The target is an ATP-binding cassette domain-containing protein from the Streptococcus dysgalactiae group.

Target sequence: MQLDSQLTAFEFVQEQSNQDSRLILNYLAMMGIPYQKAHQKIASLSGSERVRLALVGAMLGDHQLLILDEPTNYLDLVAMEALERCLKEYPYPFVLVSHDQQFVSSVVNRCYVIRDGRLEQIDKDHF

Starting minibinder sequence: SASYISVKDEEKFLSRFDDEEIREELKEALAESSEAIVKVLEKYAEKKGYKLEISENGIVILTR

Here is the predicted structure of the unmutated complex.
Amino acid sequence: MQLDSQLTAFEFVQEQSNQDSRLILNYLAMMGIPYQKAHQKIASLSGSERVRLALVGAMLGDHQLLILDEPTNYLDLVAMEALERCLKEYPYPFVLVSHDQQFVSSVVNRCYVIRDGRLEQIDKDHF
Amino acid sequence: SASYISVKDEEKFLSRFDDEEIREELKEALAESSEAIVKVLEKYAEKKGYKLEISENGIVILTR
Repeated sequence: MQLDSQLTAFEFVQEQSNQDSRLILNYLAMMGIPYQKAHQKIASLSGSERVRLALVGAMLGDHQLLILDEPTNYLDLVAMEALERCLKEYPYPFVLVSHDQQFVSSVVNRCYVIRDGRLEQIDKDHF
Repeated sequence: SASYISVKDEEKFLSRFDDEEIREELKEALAESSEAIVKVLEKYAEKKGYKLEISENGIVILTR
């Protein structure tokens, strides 16, 4: 993750995204970076706000693919709920690795479960 | 404890890779571990001249 402290949060997302400004600002606000703070330098953001900013950049950036490996490790409950809402509406494919069963079941229909070193593929109905 | 590896729209995800060998390796890696997935992506990024970005926050992205 490459956060340039000279950019604002808005500029960070805008530079890597082809989405319009309204969507970018809406995602930032949902992830706890409201309009006024979105136009402040990244250097003024807390560590938790920088993690949330990085997630917004990953979701809205013009990338070839997205993988989220245990993204909730650094998120409080409010941020986790916001990420859940964003991923539910996210129109592109992604890979999610997590041990939070409720979070996984809310955003995907099928997964592989590694339980005690054993692999199992399960559908959402069998969570 | 359980660890879940999930893919939203796996067919569409795999179709983004224009290399059949890479697609098959990714299918296997998805059923194995995040480390296995990253190894396949490193191979693909090197082949295509793409940039693979991995953060300590668990965000992995591949860009041209």

All structures and binding outcomes here are computational predictions, and none has been measured.

## Round 1: position 63

Q: Does predicted binding rise with leucine in place of the binder's Thr63?

A: No, it falls. Thr63, on the binder's third strand, only grazes the target's His63. The leucine variant cannot be placed reliably on the target, so contacts do not explain the drop. The parent, meaning the best design so far, remains the starting sequence.

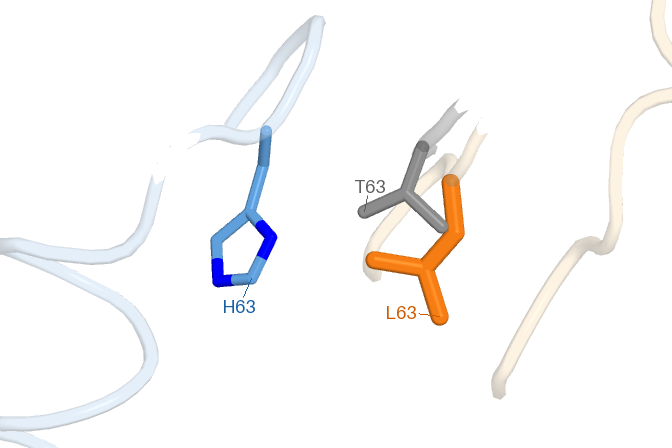
Leucine (orange) in place of the binder's Thr63 (gray), with the target's His63 in blue. Only one of the repeated predictions is pictured each time, with dashes for its possible hydrogen bonds; the discussion ignores those that don't recur across predictions.

## Round 2: position 3

Q: Is glutamate in place of Ser3 predicted to be beneficial, detrimental or neutral?

A: Neutral. This first-strand position keeps its backbone hydrogen bond with the target's Ile114. Glutamate adds packing against the target's Val97 and His99, but with no clear benefit, and the parent stays.

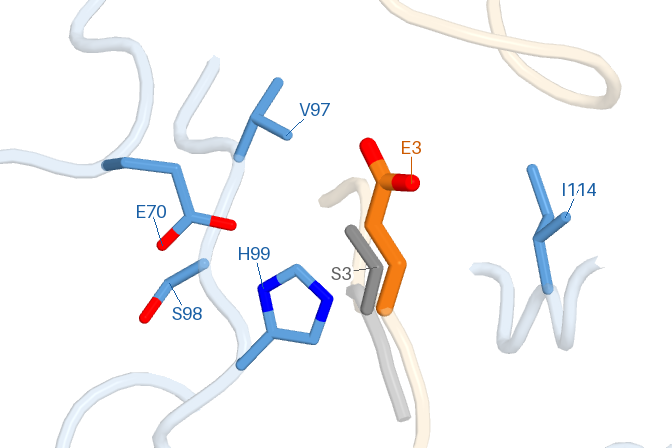
Glutamate in place of Ser3, with the target's Glu70, Val97, His99 and Ile114.

## Round 3: position 6

Q: I need a binder at least as good as the parent. Is valine in place of Ser6 expected to clear that bar?

A: Yes, it matches the parent, though it is not carried forward. The first strand still pairs with the backbone of the target's Leu96 and touches its Val108 and Cys111. Valine gives up serine's side-chain hydrogen bond to Leu96 but packs against that residue and the target's Val104, changes that may cancel out.

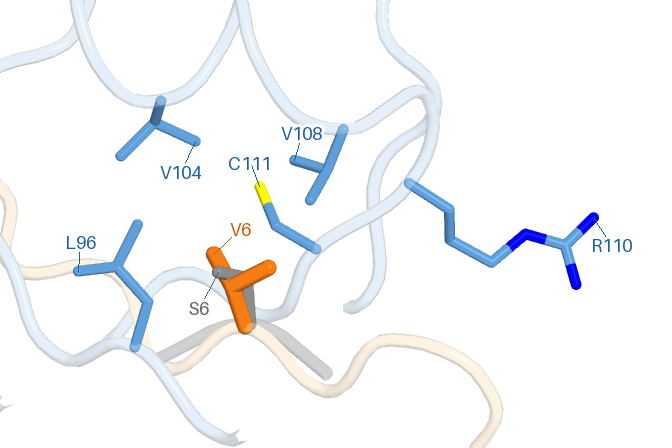
Valine in place of Ser6, with the target's Leu96, Val104, Val108 and Cys111.

## Round 4: positions 16 and 51

Q: Is modelled binding impaired by valine in place of Arg16 together with leucine in place of Lys51?

A: Yes, it is impaired. Arg16, on the binder's first helix, hydrogen-bonds to the backbone of the target's His63 and Gln64, while Lys51, on the second strand, has no lasting target contact. The variant yields no dependable complex. Valine's side chain cannot form hydrogen bonds, but either substitution could be responsible.

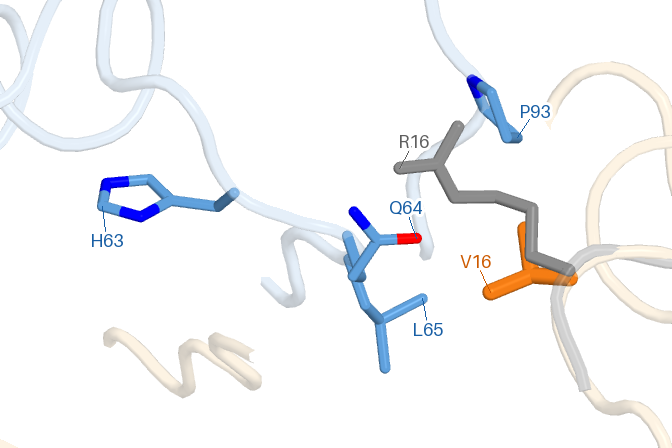
Valine in place of Arg16, with the target's His63, Gln64, Leu65 and Pro93.

## Round 5: position 31

Q: With lysine in place of Ala31, is the design predicted to bind worse than the parent?

A: No, it is better, and it becomes the parent. From the binder's second helix, alanine touches the target's Tyr112, whereas lysine also reaches its Leu119. A long, flexible chain can plausibly lie along both while leaving its charged tip in water.

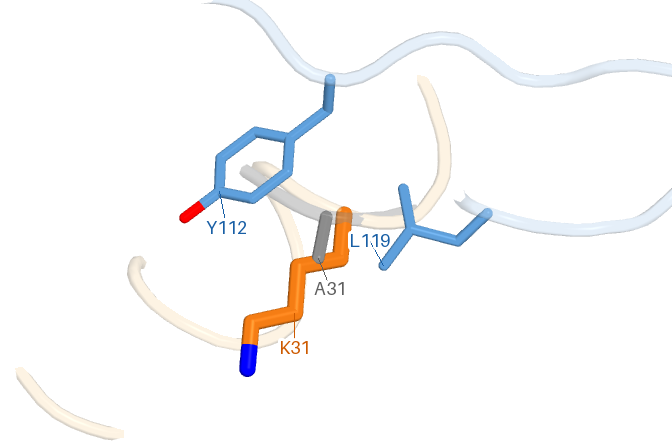
Lysine in place of Ala31, with the target's Tyr112 and Leu119.

## Round 6: position 8

Q: Is glycine in place of Lys8 a gain, a loss or neutral for computed binding?

A: A large loss. Lys8, on the first strand, pairs with the backbone of the target's Phe94, rests against that residue and hydrogen-bonds to the backbone of the target's Tyr90. The variant's placement is uncertain. Glycine removes the side chain and probably loosens the strand too.

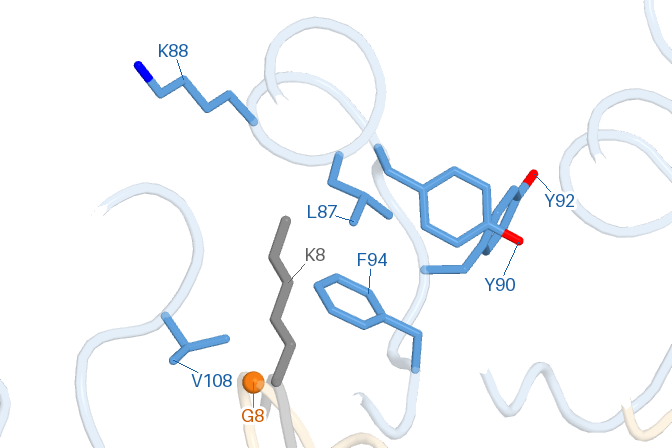
Glycine in place of Lys8, with the target's Tyr90, Tyr92 and Phe94.

## Round 7: position 7

Q: Does methionine in place of Val7 raise predicted binding?

A: No, it lowers it. Val7, on the first strand, sits against the target's Val95, and no trustworthy arrangement emerges with methionine. Short, branched valine favors strands and may fit this space better than a longer chain.

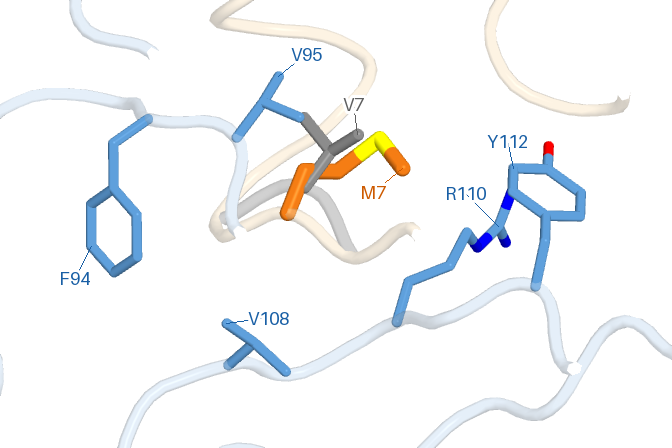
Methionine in place of Val7, with the target's Val95, Arg110 and Tyr112.

## Round 8: position 5

Q: Which label fits the prediction for serine in place of Ile5: beneficial, detrimental or neutral?

A: Detrimental, and strongly so. Ile5, on the first strand, packs against the target's Val97 and pairs with the backbone of its Tyr112. The serine variant has no well-defined position on the target. A small polar side chain probably cannot supply the hydrophobic packing that supports this pairing.

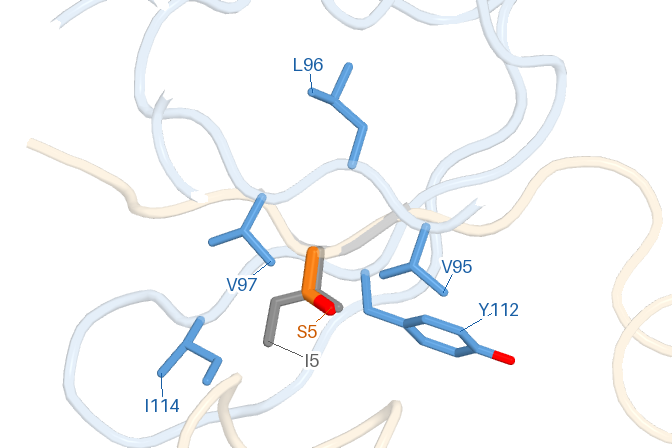
Serine in place of Ile5, with the target's Val97, Tyr112 and Ile114.

## Round 9: positions 3 and 57

Q: With glutamate in place of Ser3 and tyrosine in place of Asn57, is expected binding at least as good as the parent's?

A: Yes, it surpasses it, and both substitutions are carried forward. In the loop before the third strand, Asn57 touches the target's Val51, while tyrosine also covers its Ala54 and Tyr74. Glu3 keeps the backbone bond to the target's Ile114 and adds packing with Val97 and His99, but lies near the target's like-charged Glu70. Since glutamate alone is neutral in round 2, the broad tyrosine ring is the likelier contributor.

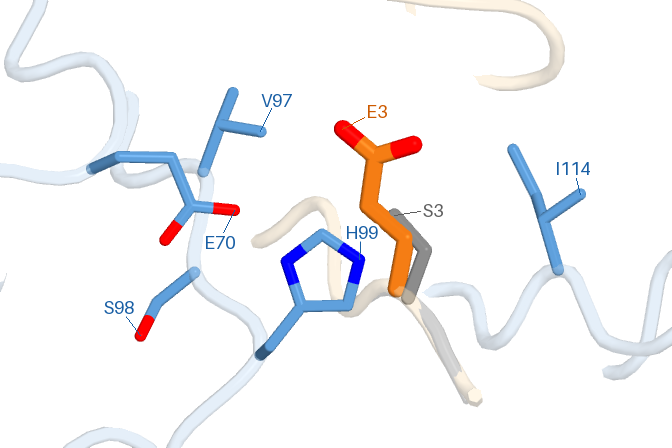
Glutamate in place of Ser3, with the target's Glu70, Val97, His99 and Ile114.

## Round 10: position 13

Q: Does serine in place of Phe13 impair predicted binding?

A: Yes, severely. From the first helix, Phe13 covers the target's Leu65, Pro93 and Val95, a nonpolar patch that serine hardly reaches. The binder's Leu62 also loses its packing with Leu65. New contacts from the binder's Arg16 and Ile61 apparently cannot make up for the missing ring.

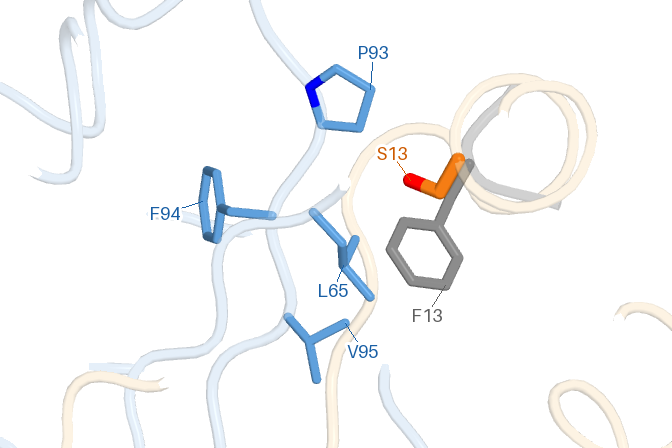
Serine in place of Phe13, with the target's Leu65, Pro93, Phe94 and Val95.

## Round 11: position 10

Q: Is the design with leucine in place of Glu10 computed to bind worse than the parent?

A: Yes, it is worse. Glu10, on the first helix, hydrogen-bonds to the target's Tyr112, which leucine only brushes. The binder's Lys31 also loses its packing with that tyrosine, although Arg16 gains some with the target's Gln64. The site may prefer an acidic side chain.

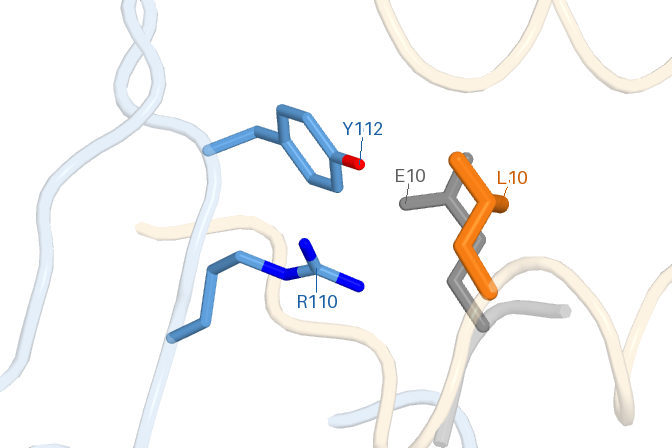
Leucine in place of Glu10, with the target's Arg110 and Tyr112.

## Round 12: position 57

Q: For predicted binding, does leucine in place of Tyr57 count as a gain, a loss or neutral?

A: A loss. Leucine keeps this loop against the target's Val51 and Tyr74 but misses its Ala54. The binder's Tyr4 picks up the target's Phe127 without rescuing the result. A flat aromatic ring seems to span the loop's patch better.

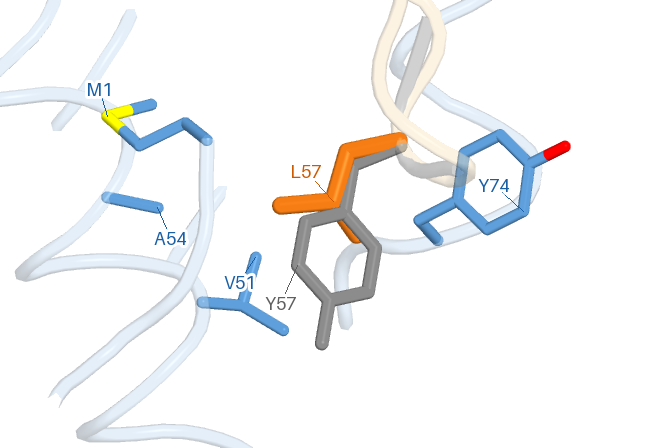
Leucine in place of Tyr57, with the target's Val51, Ala54 and Tyr74.

## Round 13: position 61

Q: Does modelled binding rise with valine in place of Ile61?

A: No, it stays flat, and the parent is kept. On the third strand, valine retains contact with the target's His63 and adds its Ala58, while the binder's Thr63 gains a hydrogen bond to His63. Either branched hydrophobic residue appears adequate.

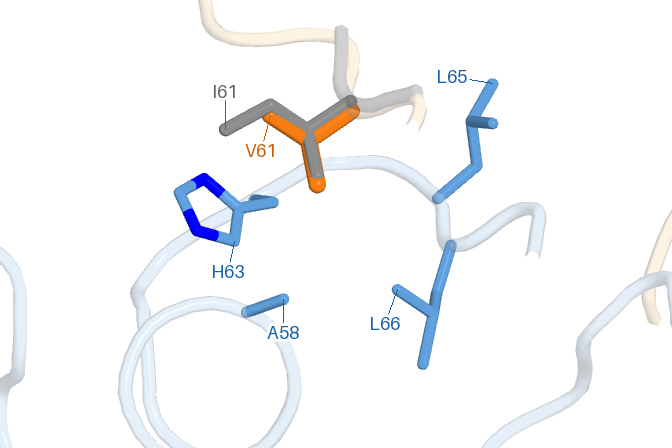
Valine in place of Ile61, with the target's Ala58 and His63.

## Round 14: position 10

Q: Is the computed effect of lysine in place of Glu10 beneficial, detrimental or neutral?

A: Detrimental. Both residues hydrogen-bond from the first helix to the target's Tyr112, so that contact does not explain the difference. Lysine and leucine each remove a negative charge, which suggests that the charge itself matters.

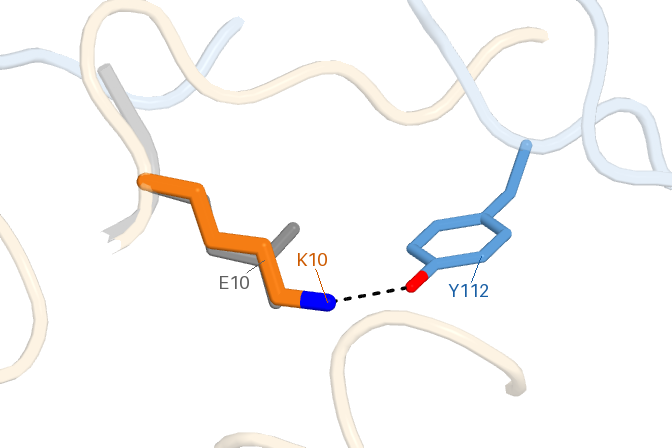
Lysine in place of Glu10, with the target's Tyr112.

## Round 15: positions 2 and 6

Q: Is a design with proline in place of both Ala2 and Ser6 predicted to at least equal the parent?

A: No, it falls far short. Ala2, in the opening loop, only skims the target, whereas Ser6 hydrogen-bonds to the target's Leu96 through both backbone and side chain. No reliable complex is obtained with the prolines. Proline lacks a backbone amide hydrogen and could disrupt strand pairing, though neither substitution is tested alone.

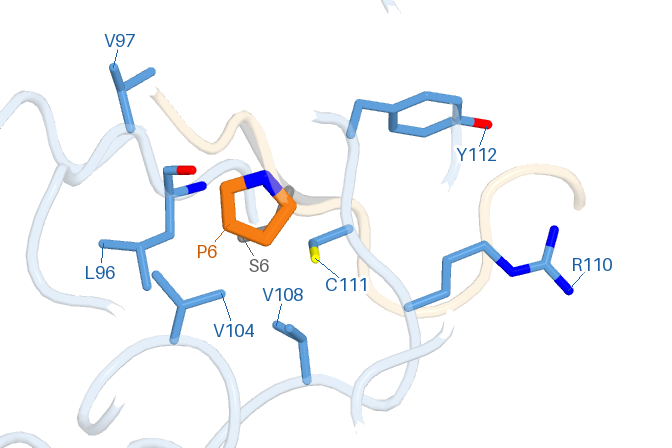
Proline in place of Ser6, with the target's Leu96, Val108 and Cys111.

## Round 16: position 31

Q: Is expected binding impaired by phenylalanine in place of Lys31?

A: Yes, it is impaired. Both side chains reach from the second helix to the target's Tyr112 and Leu119, so local contacts give no clear reason. Elsewhere, the binder's Leu62 loses its packing with the target's Gln64. A rigid ring may be harder to accommodate than flexible lysine.

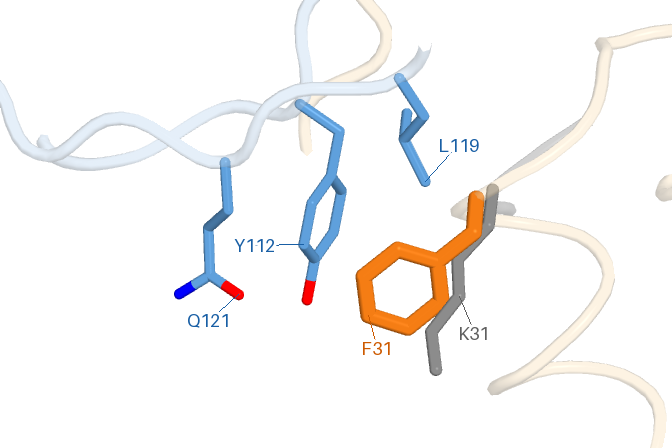
Phenylalanine in place of Lys31, with the target's Tyr112, Leu119 and Gln121.

## Round 17: position 17

Q: With isoleucine in place of Phe17, is predicted binding worse than the parent's?

A: No, it is far better, and the substitution is kept. In the loop after the first helix, either residue touches the target's Leu65. The gains appear elsewhere: the binder's Glu10 forms a salt bridge with the target's Arg110 and packs against its Tyr112, and the binder's Phe13 meets the target's Phe94. The smaller side chain may let the helix settle more snugly.

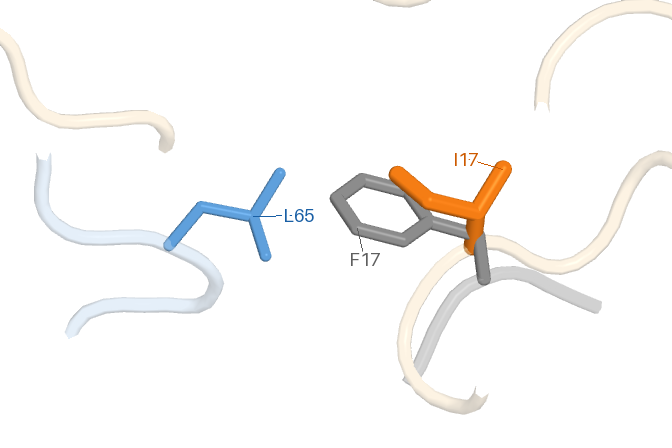
Isoleucine in place of Phe17, with the target's Leu65.

## What the predictions favor

The best design overall carries glutamate in place of Ser3, isoleucine in place of Phe17, lysine in place of Ala31 and tyrosine in place of Asn57. It is predicted to bind far better than the start.

Final sequence: SAEYISVKDEEKFLSRIDDEEIREELKEALKESSEAIVKVLEKYAEKKGYKLEISEYGIVILTR

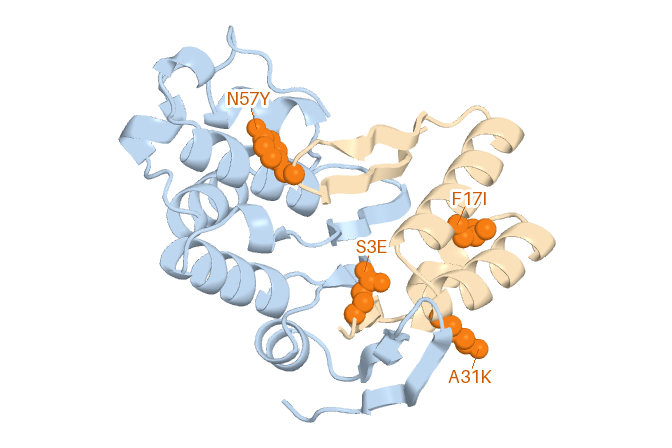
The final complex, with the target pale blue, the binder pale orange and the side chains that differ from the start as orange spheres.

The predictions favor a binder whose first and third strands pair with the target's backbone. On the first strand, they favor branched hydrophobic residues at positions 5 and 7, facing the target's Val97 and Val95, and lysine at 8 beside its Phe94. The binder's Tyr4, Ile59, Val60 and Leu62 also line the interface, though no round varies them.

Around these strands, the preferred binder residues are aromatic at 13 and 57 to cover nonpolar patches, acidic at 10 near the target's Arg110, isoleucine at 17 and flexible lysine at 31. There is some latitude at 3 (serine or glutamate), 6 (serine or valine) and 61 (isoleucine or valine).

The predictions argue most strongly against shrinking the binder's Ile5, Lys8 or Phe13, and against paired prolines at 2 and 6. They also disfavor adding hydrophobic residues indiscriminately: leucine at 10 or 63, phenylalanine at 31, and valine at 16 with leucine at 51 all lower computed binding.